A nanobody against a bacterial DUF4160 domain-containing protein

How do you grip a surface where greasy side chains lie among lysines, asparagines and exposed backbone? Covering the greasy parts pays, but any polar group buried along with them needs a new partner. That is the problem posed by our target, a bacterial DUF4160 domain-containing protein.

Here is the target sequence: MCGTISLGKLKKSGYIFITWIGDHDPYHVHIFKDGKEIAKYNLEDNVVIKGKINNKILKAIAELRKEKRL

And here is the starting nanobody: QVQLVESGGGLVQAGGSLRLSCAASGATDDLAIMTWFRQAPGKEREFVAAVFWFDGSTTYLPSVKGRFTISRDNAKNTVYLQMSSLKPEDTAVYYCGGIKYYSGLGAEDVDYWGQGTQVTVSS

A model of the two together, with the target as the first chain:
Amino acid sequence: MCGTISLGKLKKSGYIFITWIGDHDPYHVHIFKDGKEIAKYNLEDNVVIKGKINNKILKAIAELRKEKRL
Amino acid sequence: QVQLVESGGGLVQAGGSLRLSCAASGATDDLAIMTWFRQAPGKEREFVAAVFWFDGSTTYLPSVKGRFTISRDNAKNTVYLQMSSLKPEDTAVYYCGGIKYYSGLGAEDVDYWGQGTQVTVSS
């Protein structure tokens, strides 16, 4: 990930979310289940960069944003 | 399984308005996104609009943005497409779609399809 910095590791709904931000990259999150990356999600445009996510993950992201943890 | 039933199609003159409905039943808790697609004769299904089930946020095909509005009624598990300023090129069969796993909004990403409802816009 060119120009990115991890901003933290969050646990929610049985998933792990690792946020990244860089000079030219949109604010985005890597999503893990059981130690394996399953998706990468653009938090600015709300589009999936890689993988796929279900409604449970979408809800988790929304809750983390409401709590100001994303 | 999820069952999707569209209604509200018909014949309308250019400049007119029409409201489509899509009632979802069955295991609807699995749905992440509800969509509308359309298909004109001899063409592939084209994405029109989507609404995310959890927060109601929306995305539109650029050519319909500002003319079409997708919305939902959580209590009835129903999605609507309000179409206004209709043009002859909007003539198509309109399909309601349900997506379990968001990765994209292409036809290949849709897990459940309705049977479709015809919209015909005369000049």

Residues are numbered sequentially along each chain, without an antibody numbering scheme. Every structure, and every gain, loss or tie in binding, is a computational estimate rather than a measurement.

At the outset, the nanobody's Tyr102, in CDR3, lies against the target's Tyr41, Val47, Val48, Ile53 and Leu58. It hydrogen-bonds to the backbone of target Asn46, and its own backbone pairs with that of Ile53. Its neighbors Tyr101 and Ser103 meet a target loop, while Ala32 in CDR1 and Phe52 and Phe54 in CDR2 meet a helix. We mutate only the nanobody, building each variant on the best design so far, which we call the reference.

We begin with Leu31Phe/Ser103Ala, which is predicted to make the binder stickier toward the target. Position 31, in CDR1, only grazes target Asn55 with either side chain, and Ala103 rests against target Lys52 as the serine did. A methyl group may suit the lysine's hydrocarbon stem, but we cannot divide the credit. This variant becomes the reference.

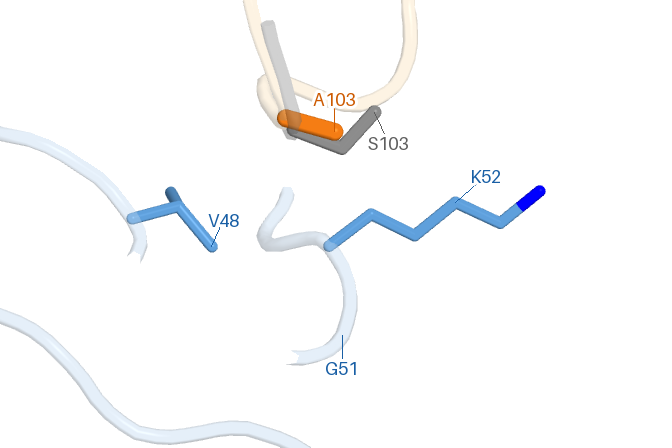
Ser103Ala beside target Val48, Gly51 and Lys52, with the old side chain gray, the new one orange and target residues blue. The close-ups each come from a single predicted structure, whose polar contacts are dashed; a bond that most other predictions lack is treated as absent in the text.

After Phe31Glu/Ala103Gly, the binder shows a large predicted loss in affinity relative to the reference, and it can no longer be placed reliably on the target. Glycine removes the methyl that met target Lys52 and may loosen CDR3, while glutamate brings a charge near target Asn55. Either could be costly.

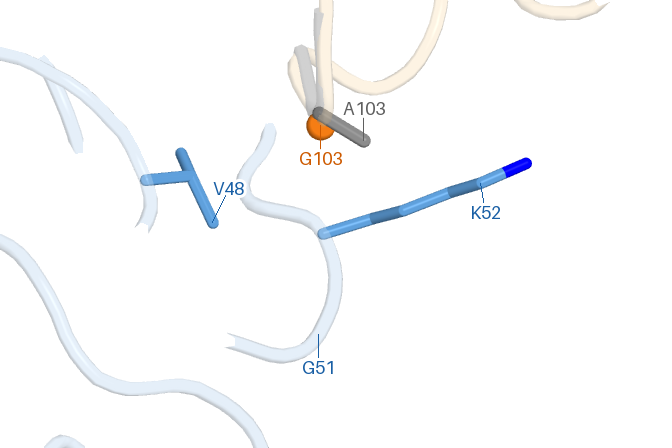
Ala103Gly near target Val48, Gly51 and Lys52.

The Phe54Gln/Tyr101His variant is expected to bind more weakly than the reference. Phe54 covers Leu58, Lys59 and Ala62 on the target helix; glutamine gives up Ala62 but reaches Asn55 and hydrogen-bonds to it. His101 keeps target Lys52 but loses Asn54, and the binder's Tyr102 slips off Leu58. Apparently the new hydrogen bond does not repay the lost packing.

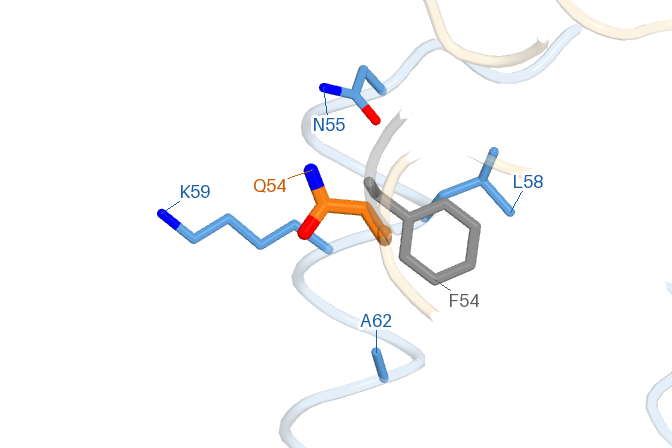
Phe54Gln with target Asn55, Leu58, Lys59 and Ala62.

Gly56Asp/Leu105Phe is modelled as leaving the binder better able to bind the target. Neither position 56 in CDR2 nor position 105 in CDR3 makes lasting contact with the target, before or after, so the contacts offer no explanation. We carry both mutations forward.

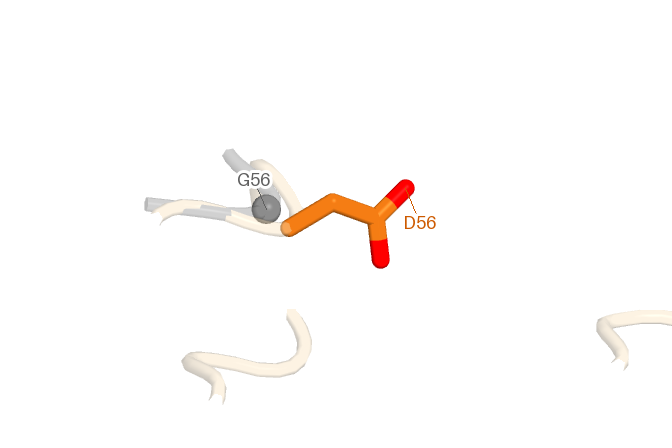
Gly56Asp, with no target residue close enough to be drawn.

Phe52Gln/Tyr101Gly makes the binder far less sticky in the prediction, with no dependable binding geometry. In the reference, Phe52 leans on target Leu58, and Tyr101 lies along target Lys52 and Asn54. Trading one ring for a polar amide and deleting the other probably strips away too much packing surface.

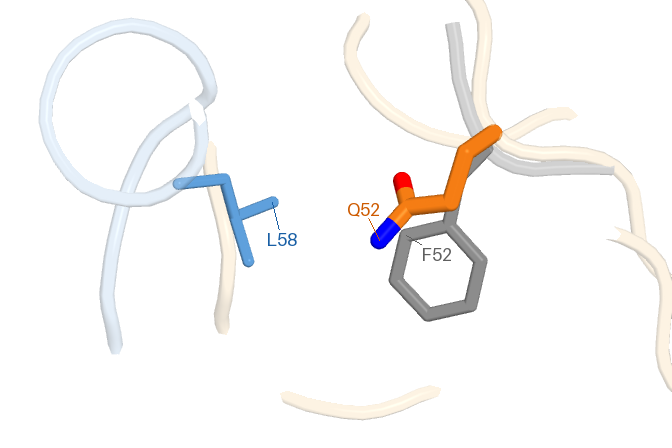
Phe52Gln near target Leu58, with the variant laid onto the earlier design's pose.

With Ala32Tyr/Tyr102Leu, computed affinity falls far below the reference, and the arrangement of the complex becomes uncertain. The small Ala32 sits against target Asn55, where a tyrosine may not fit. Leucine at 102 remains hydrophobic, but it is shorter and lacks the hydroxyl that presumably bonds to the backbone of target Asn46.

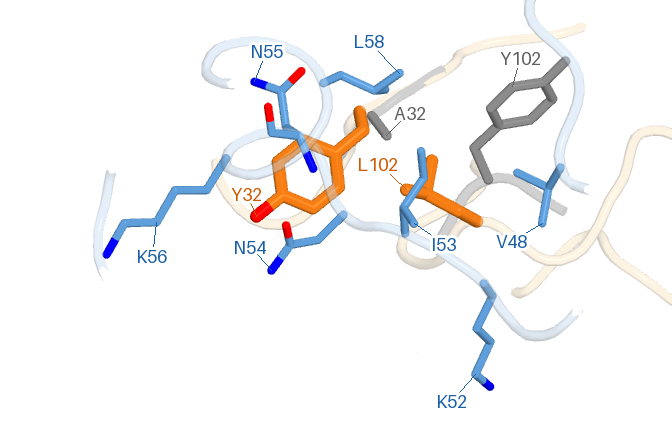
Ala32Tyr/Tyr102Leu laid onto the earlier design's pose, near target Val48, Ile53, Asn55 and Leu58.

The Phe54Met/Tyr102Leu variant is also predicted to bind far more weakly, with no trustworthy docking. Flexible methionine replaces the flat ring over target Leu58, Lys59 and Ala62, and leucine again replaces the ring beside Val47, Val48 and Ile53. Both positions stay greasy, which suggests that greasiness alone is not enough.

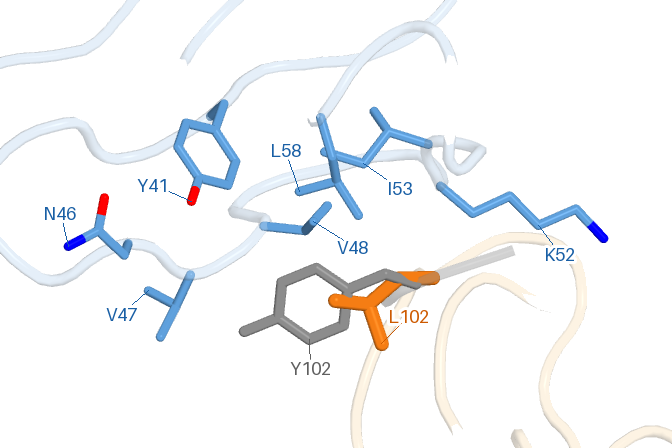
Tyr102Leu laid onto the earlier design's pose, among target Tyr41, Asn46, Val47, Val48, Ile53 and Leu58.

Phe52Tyr/Ala103Ser is expected to leave the binder much less able to bind, and its position on the target is unresolved. Each mutation adds just a hydroxyl, one by target Leu58 and one by target Lys52. Since the starting design docks with Ser103, suspicion falls on Tyr52, whose hydroxyl may be crowded or buried without a partner.

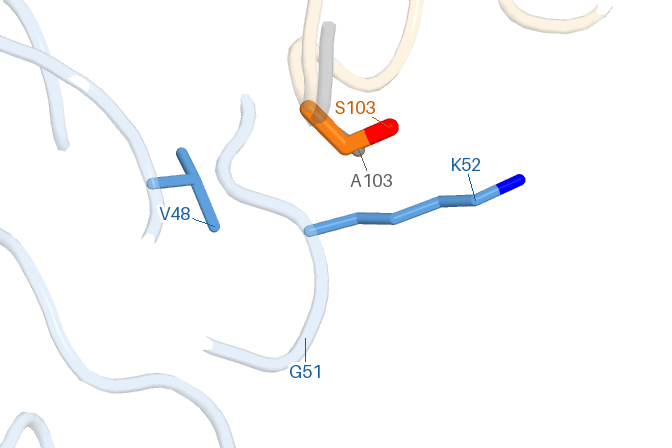
Ala103Ser near target Val48, Gly51 and Lys52.

In the computation, Phe31Ser/Ala103Gln renders the binder much less sticky, and no clear complex emerges. Serine removes the ring at the fringe near target Asn55, while glutamine puts a longer, polar chain where alanine met target Lys52. Space there may be tight, although either mutation could be responsible.

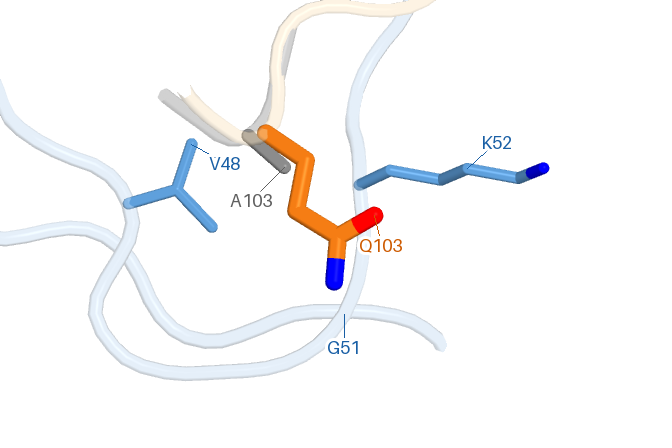
Ala103Gln near target Val48, Gly51 and Lys52.

After Trp53Gln/Ile99Leu, the binder shows a predicted gain in affinity over the reference. Position 53 in CDR2 just brushes target Asn55 either way, and position 99 in CDR3 stays clear of the target. The visible change is elsewhere: the binder's Tyr101 now also touches target Ile53, perhaps because CDR3 settles differently. This is our new reference.

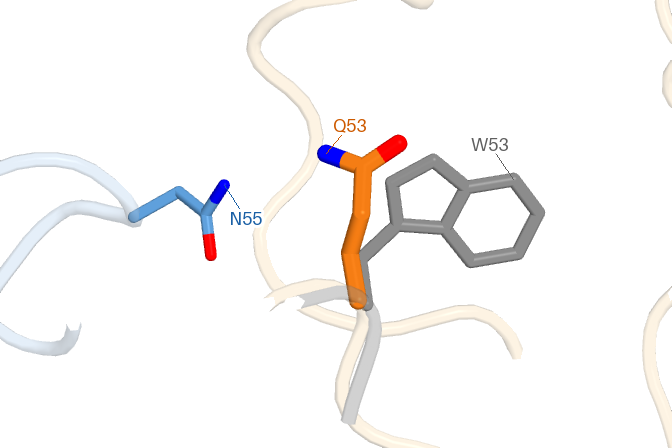
The binder's Trp53Gln beside target Asn55.

The Tyr102Trp/Ala103Ser variant is expected to bind far more weakly, and it finds no convincing placement. Tryptophan is aromatic and can donate a hydrogen bond, but its wider ring may not fit among target Tyr41, Val47, Val48, Ile53 and Leu58. The serine beside target Lys52 may add to the cost.

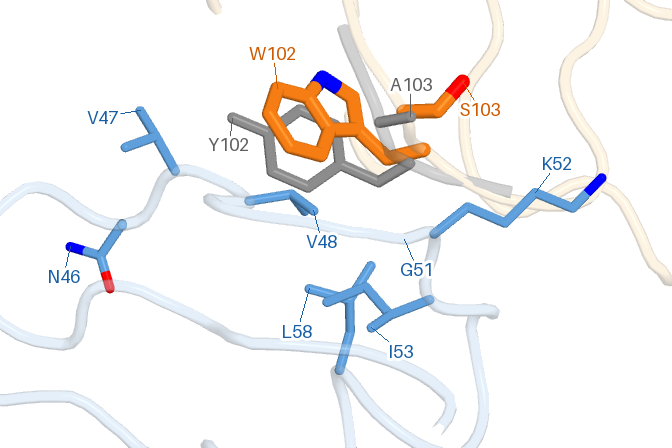
Tyr102Trp/Ala103Ser laid onto the earlier design's pose, near target Asn46, Val48, Lys52, Ile53 and Leu58.

Asp30Gln/Tyr102Leu is computed to leave the binder far less able to bind, again without a reliable complex. Asp30, in CDR1, makes only glancing contact with target Asn55. Leucine at 102 has now fared badly with three different partners, which points toward the missing tyrosine as the common cause.

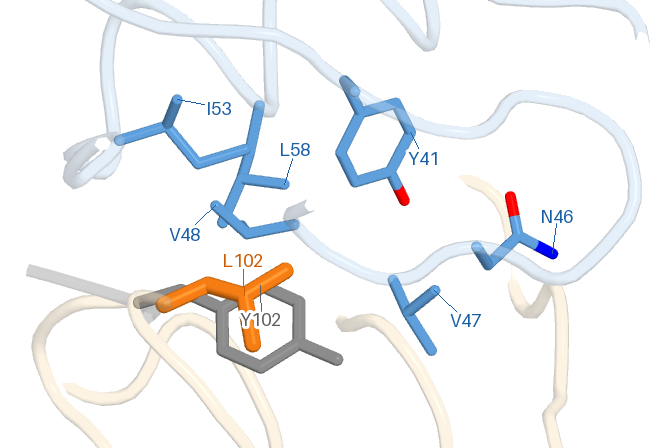
Tyr102Leu among target Tyr41, Asn46, Val47, Val48, Ile53 and Leu58.

Phe54Ser/Tyr102Asn is predicted to make the binder far less sticky, leaving its placement in doubt. Small polar groups replace both the ring on the target helix and the ring beside target Val47, Val48 and Ile53. They can form hydrogen bonds, but probably cover little of that hydrophobic surface.

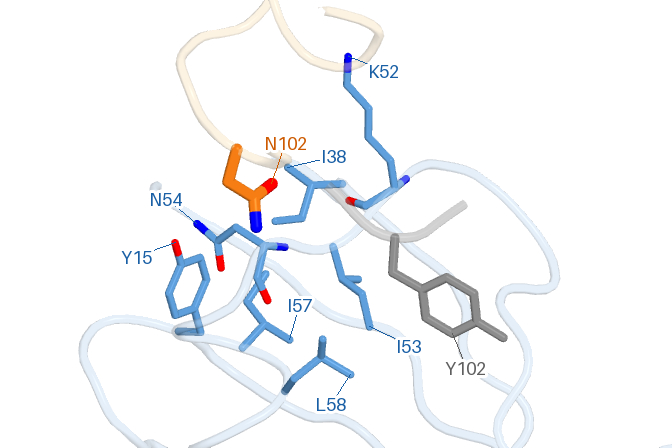
Tyr102Asn laid onto the earlier design's pose, near target Tyr15, Ile38, Ile53, Ile57 and Leu58.

Following Phe54Tyr/Tyr102Trp, modelled affinity drops steeply relative to the reference, and no docking is credible. Here both positions stay aromatic but grow, adding a hydroxyl near target Leu58, Lys59 and Ala62 and a fused ring near Val48 and Ile53. Shape seems to matter beyond aromatic character.

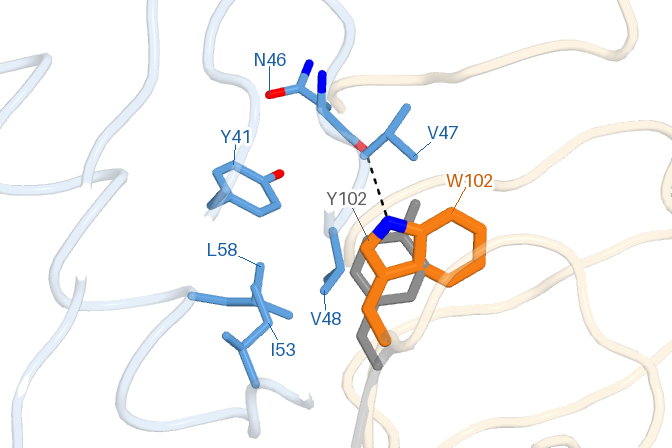
Tyr102Trp among target Tyr41, Asn46, Val47, Val48, Ile53 and Leu58.

The Phe31Thr/Tyr102Ile variant has much weaker predicted binding, with no well-defined complex. Threonine shrinks the side chain that skims target Asn55. Isoleucine branches close to the backbone and has no polar tip, so it probably can neither match the tyrosine's packing nor bond to target Asn46.

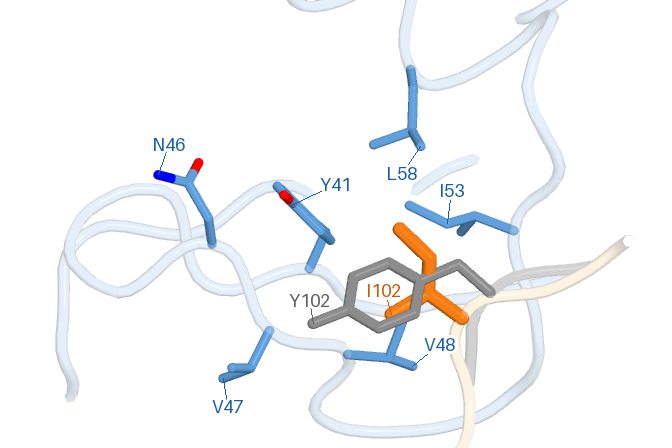
Tyr102Ile among target Tyr41, Asn46, Val47, Val48, Ile53 and Leu58.

Tyr101Phe/Ala103Pro is expected to leave the binder much less able to bind, and where it sits is unclear. Phenylalanine keeps the ring that lay along target Lys52, Ile53 and Asn54, losing only the hydroxyl. Proline constrains the backbone right beside the binder's Tyr102 and could upset its pairing with target Ile53, though we cannot separate the two effects.

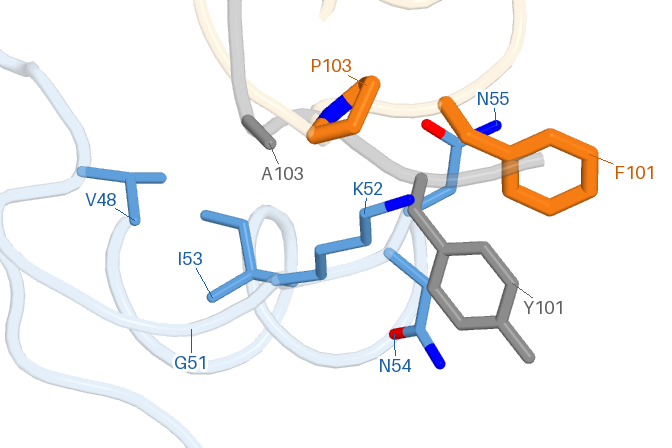
Tyr101Phe/Ala103Pro near target Val48, Gly51, Lys52, Ile53, Asn54 and Asn55.

Phe31Leu/Val110Ile renders the binder far less sticky, according to the prediction. It still docks, with the restored Leu31 grazing target Asn55 as the phenylalanine did, and position 110 in CDR3 stays out of steady contact. The contacts do not explain so large a drop.

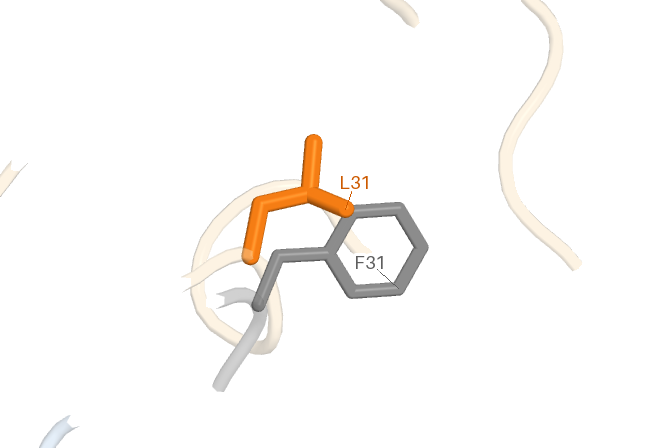
Phe31Leu, with no target residue close enough to be drawn.

After Tyr101Arg/Tyr102Ile, the binder shows a large predicted loss in affinity and no settled position on the target. Arginine brings a positive charge toward target Lys52, where it may be repelled, and isoleucine again removes the ring and hydroxyl that reached target Val47, Val48 and Asn46.

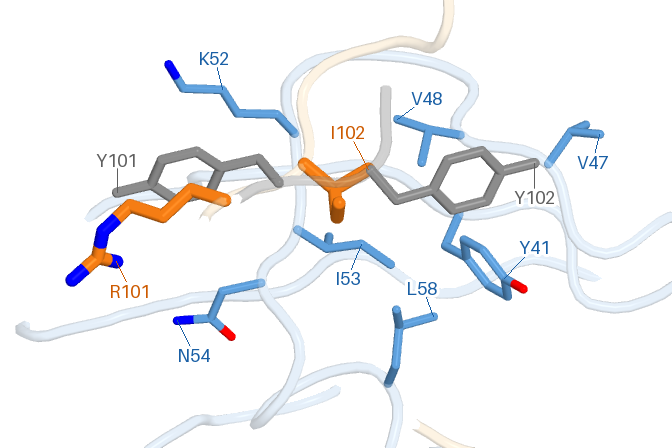
Tyr101Arg/Tyr102Ile laid onto the earlier design's pose, near target Tyr41, Val48, Lys52, Ile53 and Leu58.

The best design overall is therefore the reference carrying Leu31Phe/Trp53Gln/Gly56Asp/Ile99Leu/Ser103Ala/Leu105Phe. It is predicted to bind far better than the starting nanobody, with moderate confidence in its interface.

Its sequence is: QVQLVESGGGLVQAGGSLRLSCAASGATDDFAIMTWFRQAPGKEREFVAAVFQFDDSTTYLPSVKGRFTISRDNAKNTVYLQMSSLKPEDTAVYYCGGLKYYAGFGAEDVDYWGQGTQVTVSS

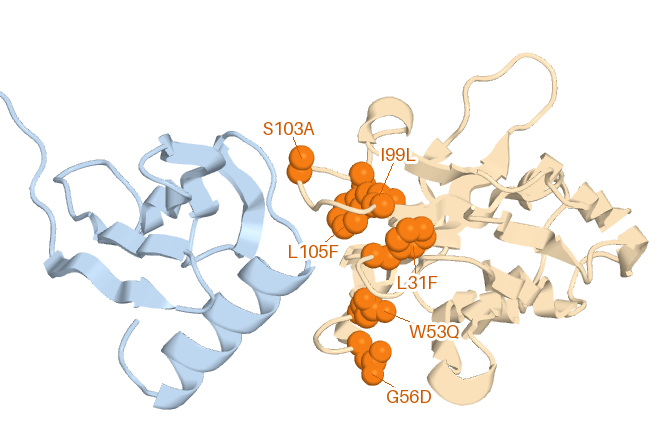
The whole final complex, with the target pale blue, the binder pale orange and the side chains that differ from the start as orange spheres.

So what does this target want? Because the mutations come in pairs, each assignment is an inference. Above all, the predictions favor tyrosine at binder position 102, with its ring among target Tyr41, Val47, Val48, Ile53 and Leu58 and its hydrogen bonds to the backbones of Asn46 and Ile53. Every variant with leucine, isoleucine, asparagine or tryptophan there fares far worse.

Around it, they favor the binder's Tyr101 along target Lys52, Ile53 and Asn54, and phenylalanines at binder positions 52 and 54 over the helix around Leu58. Small alanines suit position 32, against target Asn55, and position 103, against target Lys52. The predictions argue against making the contact rings polar, aliphatic or larger, and against glycine, proline or a long side chain at 103. The predicted gains come from keeping those rings and adjusting the edges and supporting loop positions, though even there a conservative pair of mutations can cost a great deal.